The target was the toxin CcdB from Pseudomonadota.

Target sequence: MLRRSGAERRCARKHVYPNPSKTSKAHYPYLVNIQSPLLTDLATRLVIPLGKRSAFGGQAMQGVTPEIAFDGEELLLLTPQISSVSEKHLKNPAGSLAHLRDQIVGALDLAITGI

Starting minibinder sequence: NNLSKAEALRIMRQFFKNLKPQVQDIFAKLRRRADDDDDDDDDDDEDAVLKLFRKIMEKMKKKYEELVEKYDDDELKKEFKKHERELLRLLLFN

Folding the sequences together gives this model.
């Protein structure tokens, strides 16, 4: 994905992980690690779930829970469900959302202070 | 409606000028605890990151209510959100 950009050294970092929970994976296939690289020595990671539109489309809030295209699927960034998980549960990284960083920042901005 | 727009902008800029080093100081403290052989390491780390994020969000939300919602002014809103996004970028992946 980012092999041809000068951002490879930082943006090679993967942000998207399969959801390790077998009970919630059907509705939340992925978690997005949004934690600052300055804190990677900590045992936990700050995550936002990616939810299936079929499961969460009725709860979508424009800008706050944007649709994210990942691996050929449209998912919702469920910003209000931000949480913390052990880094030991984030395995087999599936990809990067570095190209959507501003959109994620914007979703958090809206979740905190509104439009 | 007691503050002028110029005064509200000045207060807003000072708020973020003060908050940014506070966030950076907390980051430095969190990294030091992760390096030390402190006895209370795992649970504290999980709570500390999420607590920091929630505390920063609450401070920004309160200040937004004081300076932006009260005056319902588009320039104040844009300026606040500009500073807010800059701070959020410090908390998030680069």
């Amino acid at each position: 994905m980012l092999r041809r950009s000068g951002a490879e050294r930082r943006c090679a970092r993967k942000h998207v992980y399969p959801n390790p929970s077998k009970t919630s994976k059907a509705h939340y296939p992925y978690l997005v690690n949004i934690q600052s690289p300055l804190l990677t020595d900590l045992a936990t990671r700050l995550v936002i779930p990616l939810g299936k539109r079929s499961a969460f489309g009725g709860q979508a809030m424009q800008g706050v829970t944007p649709e994210i295209a990942f691996d050929g699927e449209e998912l919702l960034l469920l910003t209000p469900q931000i949480s913390s998980v052990s880094e030991k549960h984030l395995k087999n990284p599936a990809g990067s959302l570095a190209h959507l960083r501003d959109q994620i920042v914007g979703a958090l901005d809206l979740a905190i202070t509104g439009i | 409606n007691n503050l002028s727009k110029a005064e509200a902008l000045r207060i807003m800029r000072q708020f973020f000028k003060n908050l940014k080093p506070q966030v950076q100081d907390i980051f430095a403290k969190l990294r030091r605890r992760a390096d030390d052989d402190d006895d209370d390491d795992d649970d504290d780390d999980e709570d500390a990151v999420l607590k920091l994020f929630r505390k920063i969000m609450e401070k920004m939300k309160k200040k937004y209510e004081e300076l932006v919602e009260k005056y319902d002014d588009d320039e104040l809103k844009k300026e606040f959100k500009k500073h807010e996004r800059e701070l959020l970028r410090l908390l998030l992946f680069n």

All structures and binding outcomes described here were computed, not measured.

The first design carried Y64F, in binder helix 2, and was predicted to bind better than the starting sequence. The tyrosine had rested against target T113; phenylalanine kept that contact and also reached I115. Removing the hydroxyl probably suited this nonpolar neighbor, although nearby hydrogen bonds also rearranged. This design became the incumbent, the best so far and the basis for further substitutions.

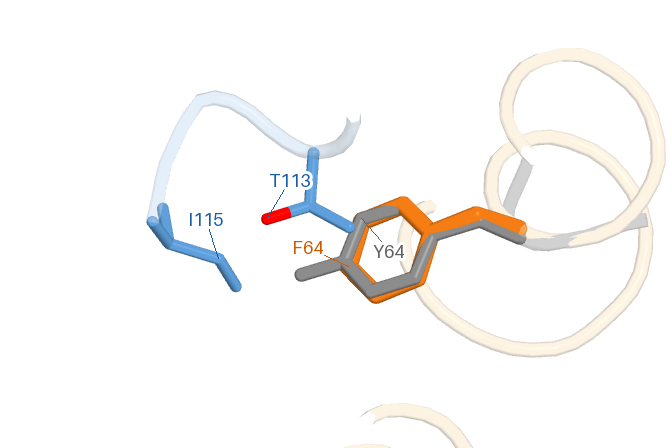
Y64F beside target T113 and I115, with the old side chain gray, the new one orange and target residues blue. Throughout, dashed lines are the polar contacts of just the one model drawn; only those that persist from model to model count as bonds in the text.

With F53V, in helix 2, the modelled binder appeared to hold the target far less tightly. Phenylalanine had lain against target L46, I82 and L108, whereas valine made no lasting contact. The smaller side chain probably left this hydrophobic patch unfilled, and F53 was kept.

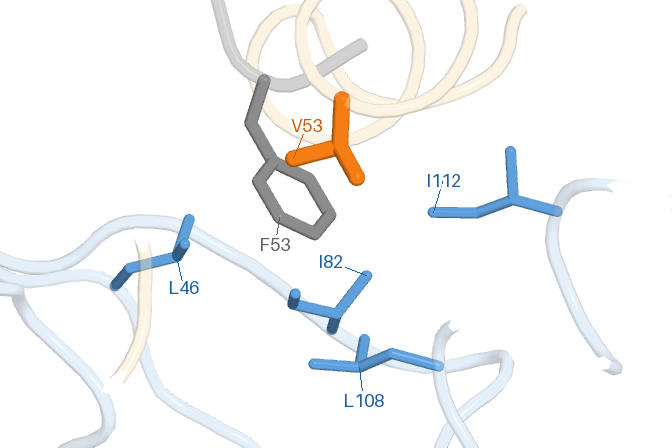
F53V with target L46, I82, L108 and I112.

When D47K was applied to the loop before helix 2, predicted binding was greatly reduced. The aspartate had only grazed target S84, and the lysine variant could not be placed reliably on the target. So marginal a contact did not explain the loss.

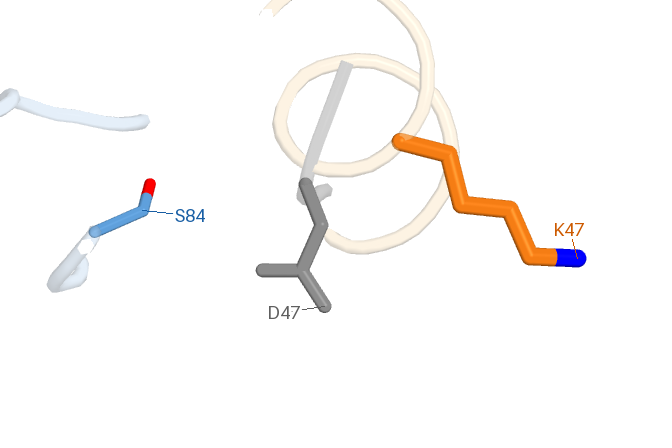
D47K near target S84.

The substitution R89E, in helix 3, was predicted to improve binding. Arginine had faced the like-charged target R101, whereas glutamate formed a salt bridge with it and touched V105. Turning repulsion into attraction plausibly outweighed the new proximity to acidic target D102, though contacts also shifted around the binder's C-terminus. This design became the incumbent.

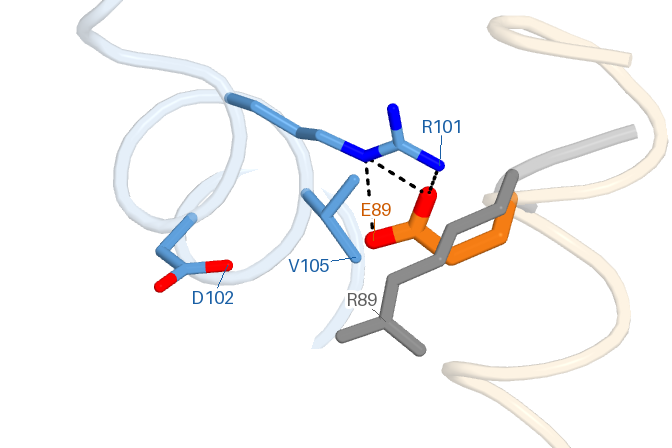
R89E among target R101, D102 and V105.

Between the incumbent and a design combining F27Y, L30M and H83E, the prediction favored the new design. In helix 1, tyrosine retained the phenylalanine's contacts with target S36 and L39 but not L38, while methionine met L39 as leucine had. Position 83, in helix 3, made no persistent contact either way. This comparison could not apportion the credit, and all three substitutions were carried forward.

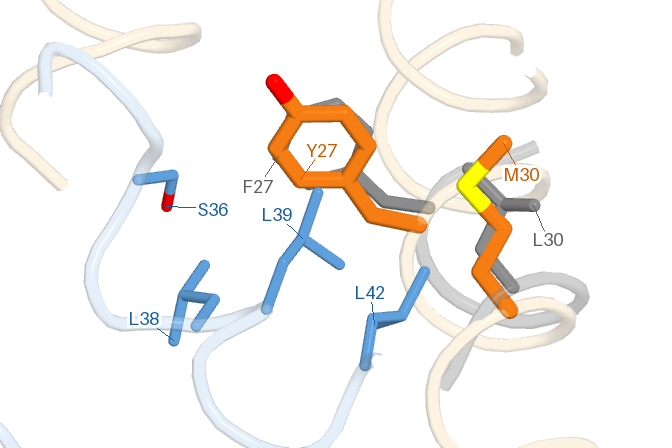
F27Y and L30M with target S36, L38, L39 and L42.

With the reversion Y27F, the binder was predicted to bind less tightly, so tyrosine stayed. Phenylalanine regained target L38 while keeping S36 and L39, showing that an added contact need not help. The tyrosine hydroxyl may have suited the polar surroundings of S36, although no hydrogen bond was evident.

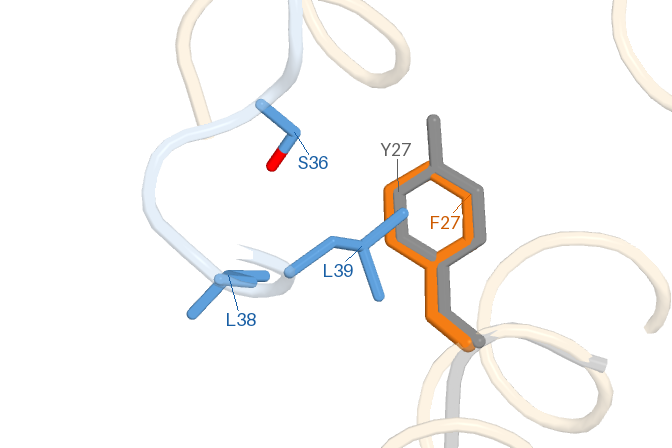
Y27F beside target S36, L38 and L39.

After K61R, in helix 2, computed binding was essentially maintained. Arginine lay against target I112, which lysine had only brushed. The closer contact brought no evident advantage, and the incumbent stood.

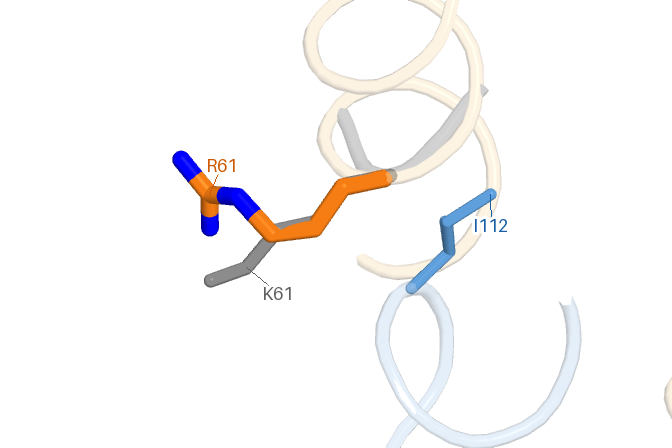
K61R next to target I112.

A design bearing Y27L, D36H and L91N was expected to bind much worse. Y27 had met target S36 and L39, L91 had skimmed S36, and loop residue D36 had no stable contact. The variant found no dependable binding position. Loss of the aromatic ring may have contributed, but its effect was not isolated.

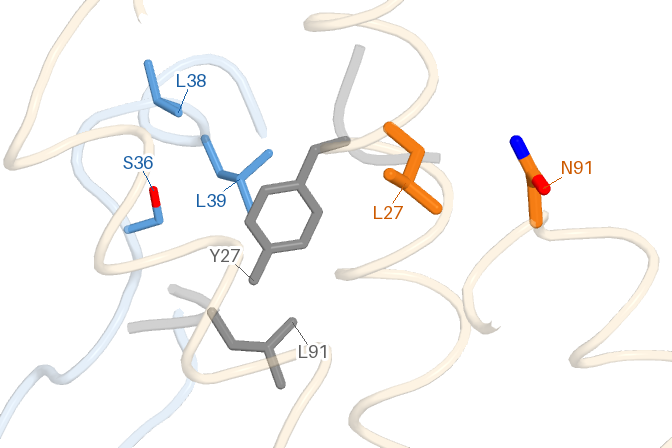
Y27L and L91N with target S36, L38 and L39.

Of the incumbent and the A34I variant, neither was clearly the better predicted binder. Alanine, in helix 1, had touched target D41; isoleucine did not, and binder D35 no longer sat near that like charge. The changes may have offset each other or mattered little. A34 was retained.

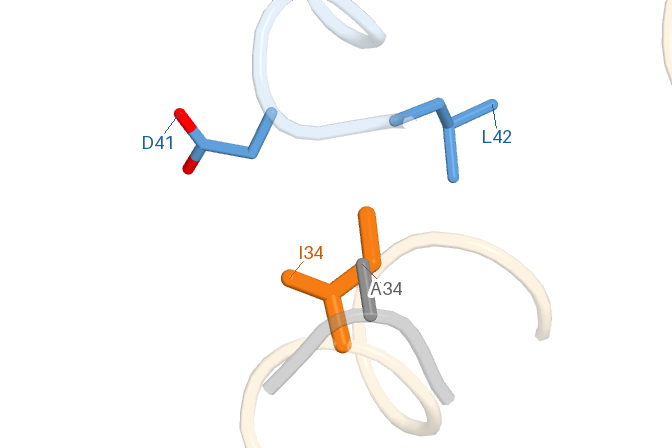
A34I near target D41 and L42.

With L92Y, near the end of helix 3, the binder appeared in the model to bind less tightly. Tyrosine preserved the backbone hydrogen bond to target K14 but exchanged contact with I34 for L46. Binder F93 gained contacts, while M30, R31 and A34 lost theirs with target L39, L38 and D41, suggesting that the larger ring disturbed the fit.

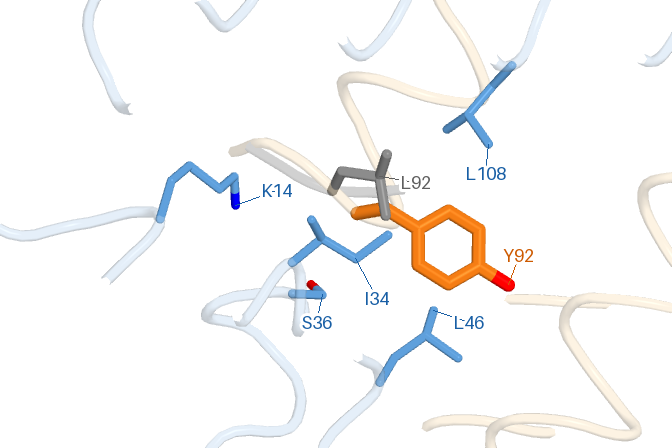
L92Y among target K14, I34, S36, L46 and L108.

When D37K, E46K and L50F were applied together, predicted binding was about unchanged, and none was adopted. Loop position 37 remained free of lasting contacts, and position 46 lost its backbone hydrogen bond to target S84. In helix 2, phenylalanine met target L46, I82, S83 and S84 as leucine had. That site seemed to accept a larger hydrophobic group, though opposing effects could have been hidden.

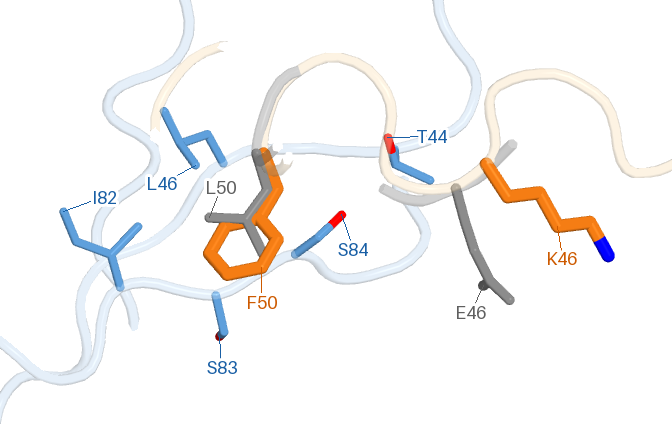
L50F and E46K with target T44, L46, I82, S83 and S84.

The loop substitution D47S was expected to leave binding much the same, and the incumbent remained. Serine, like aspartate, only skirted target S84. The negative charge thus seemed dispensable, and the earlier loss with lysine more likely reflected its length or positive charge.

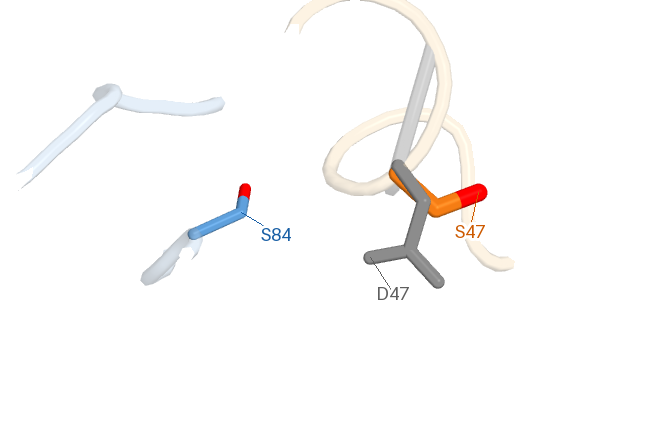
D47S near target S84.

Between the incumbent and a design with R31F, V49M and K61L, the prediction strongly favored the incumbent. The variant sat differently on the target. Position 31 lost both its contact with target L38 and its hydrogen bond to that backbone, a bond the phenylalanine side chain cannot make. Position 49 kept target L46 but traded Q35 and L39 for T44 and S84, and position 61 left I112. No single cause could be assigned.

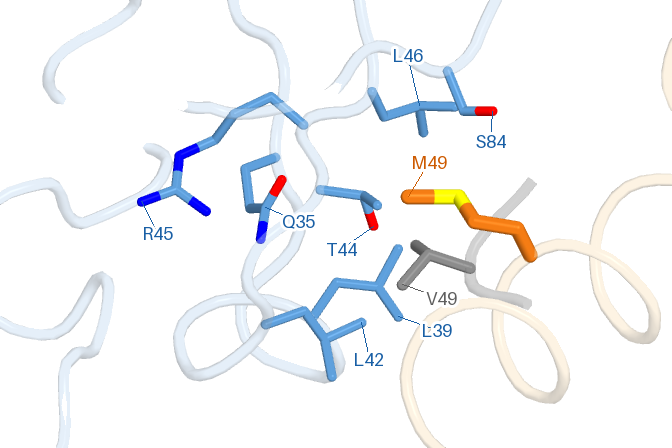
V49M with target Q35, L39, L42, T44, R45, L46 and S84.

With L92V, the modelled binder held the target less tightly. Valine kept target I34 and added V105, but the backbone hydrogen bond to K14 disappeared, as did the contacts of binder Y27 with target S36 and binder R31 with target L38. Since both larger and smaller replacements loosened helix 1, leucine's size and shape probably fitted best.

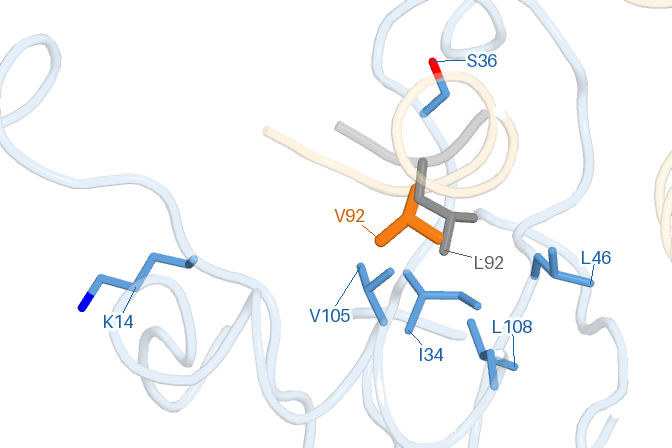
L92V among target K14, I34, S36, L46, V105 and L108.

After K77L, in helix 3, computed binding was reduced. Lysine had lain along target I115, which leucine scarcely reached, and binder K81 lost its packing against target D109. Lysine's long chain may have helped, as might its charge near the target's C-terminal carboxylate.

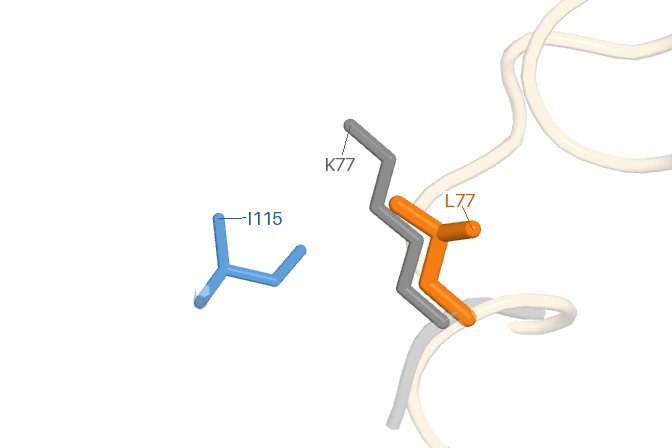
K77L beside target I115.

The loop substitution E46Q was predicted to bind about as well as the incumbent and was not kept. The backbone hydrogen bond to target S84 gave way to glancing contacts with T44 and S84. Neither that bond nor the charge seemed essential.

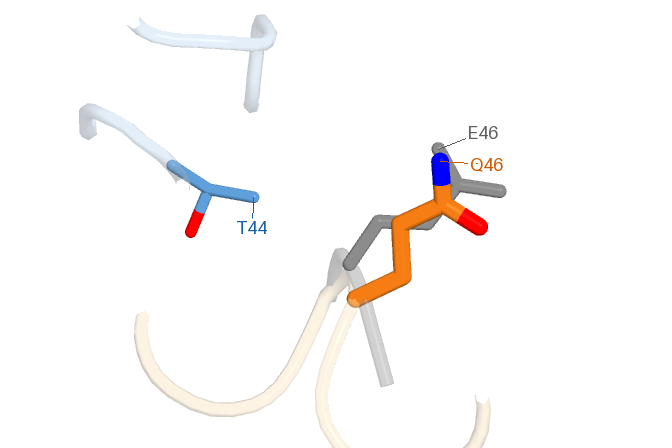
E46Q near target T44.

Of the incumbent and a design carrying D37E, L88E and L91M, the incumbent was by far the better predicted binder. The variant had no trustworthy placement on the target. D37 and L91 had contributed little contact, but L88, in helix 3, had nestled among target V105, L108, D109 and I112. A carboxylate against hydrophobic residues and beside an aspartate was the likeliest cause, though it was not tested alone.

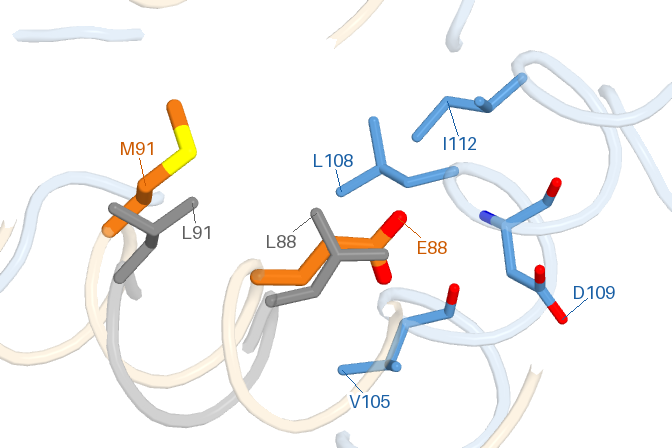
L88E and L91M laid onto the earlier design's pose, with target V105, L108, D109 and I112.

With Y27Q, V49A and E84V, the binder was predicted to bind far less tightly. Glutamine lost target S36 and hardly met L39, while alanine lost Q35 and L39 and kept only a trace of contact with L46. Valine, in helix 3, removed a like charge beside target D109 but gave up I112. Any electrostatic relief was probably outweighed by the lost packing.

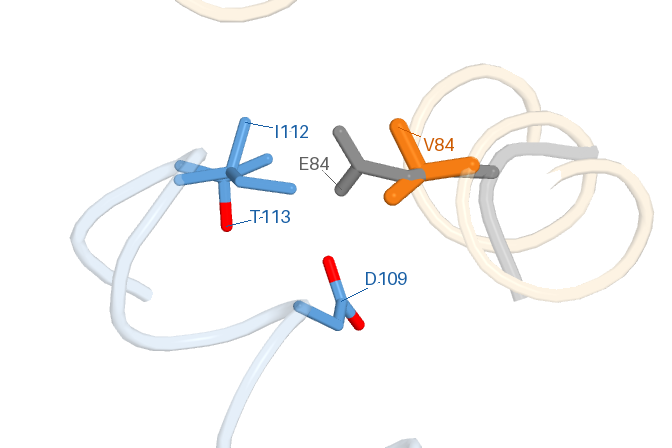
E84V with target D109, I112 and T113.

When Y27W was applied, computed binding was sharply reduced. Tryptophan kept target L39 but lost S36; binder M30 also parted from target L39, and binder V49 from target Q35 and L46. The bulkier ring probably pushed its neighbors out of place.

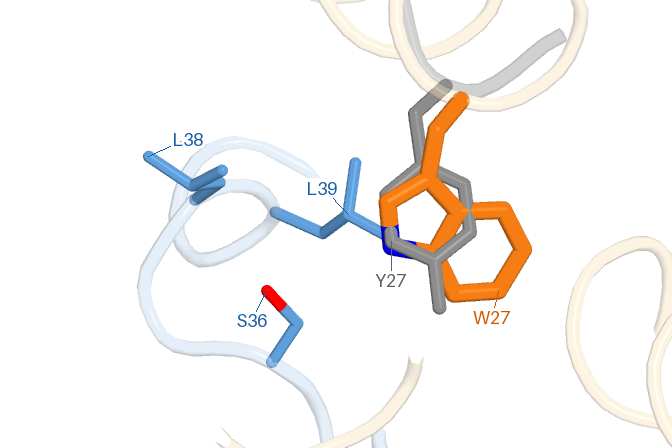
Y27W beside target S36, L38 and L39.

The best design overall carried F27Y, L30M, Y64F, H83E and R89E. It was predicted to bind far better than the starting sequence, with a confidently modelled interface.

Final sequence: NNLSKAEALRIMRQFFKNLKPQVQDIYAKMRRRADDDDDDDDDDDEDAVLKLFRKIMEKMKKKFEELVEKYDDDELKKEFKKEERELLELLLFN

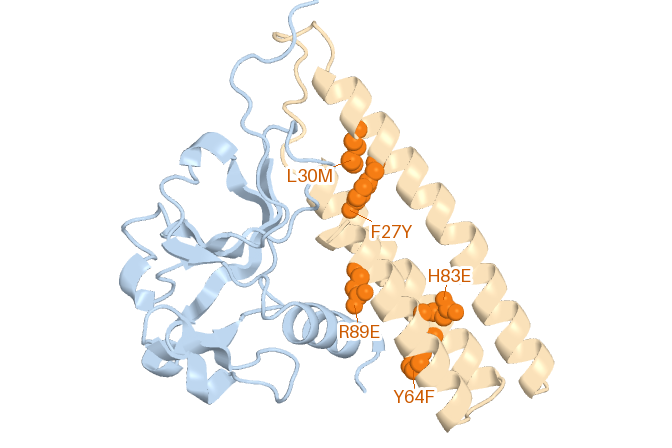
The final complex, with the target pale blue, the binder pale orange and side chains that differ from the start as orange spheres.

The predictions favored a well-fitted hydrophobic core: a large side chain such as F53 against target L46, I82 and L108, flanked by binder V49 and L50, with binder L88, M57 and M60 covering the target helix from V105 to I112. They preferred phenylalanine at binder position 64 beside target I115, tyrosine at 27 beside target S36 and L39, and leucine at 92 against target I34.

Around this core, the favored design matched charges, with binder E89 facing target R101 and binder K81 and R85 facing target D109. It also kept binder K77 along target I115 and binder R31 bonded to the backbone of target L38. Binder positions 34, 46 and 61 offered no predicted gain from the residues tried. The predictions argued against shrinking F53, resizing Y27 or L92, replacing K77 with leucine, placing lysine at 47 and, less certainly, burying a charge at 88.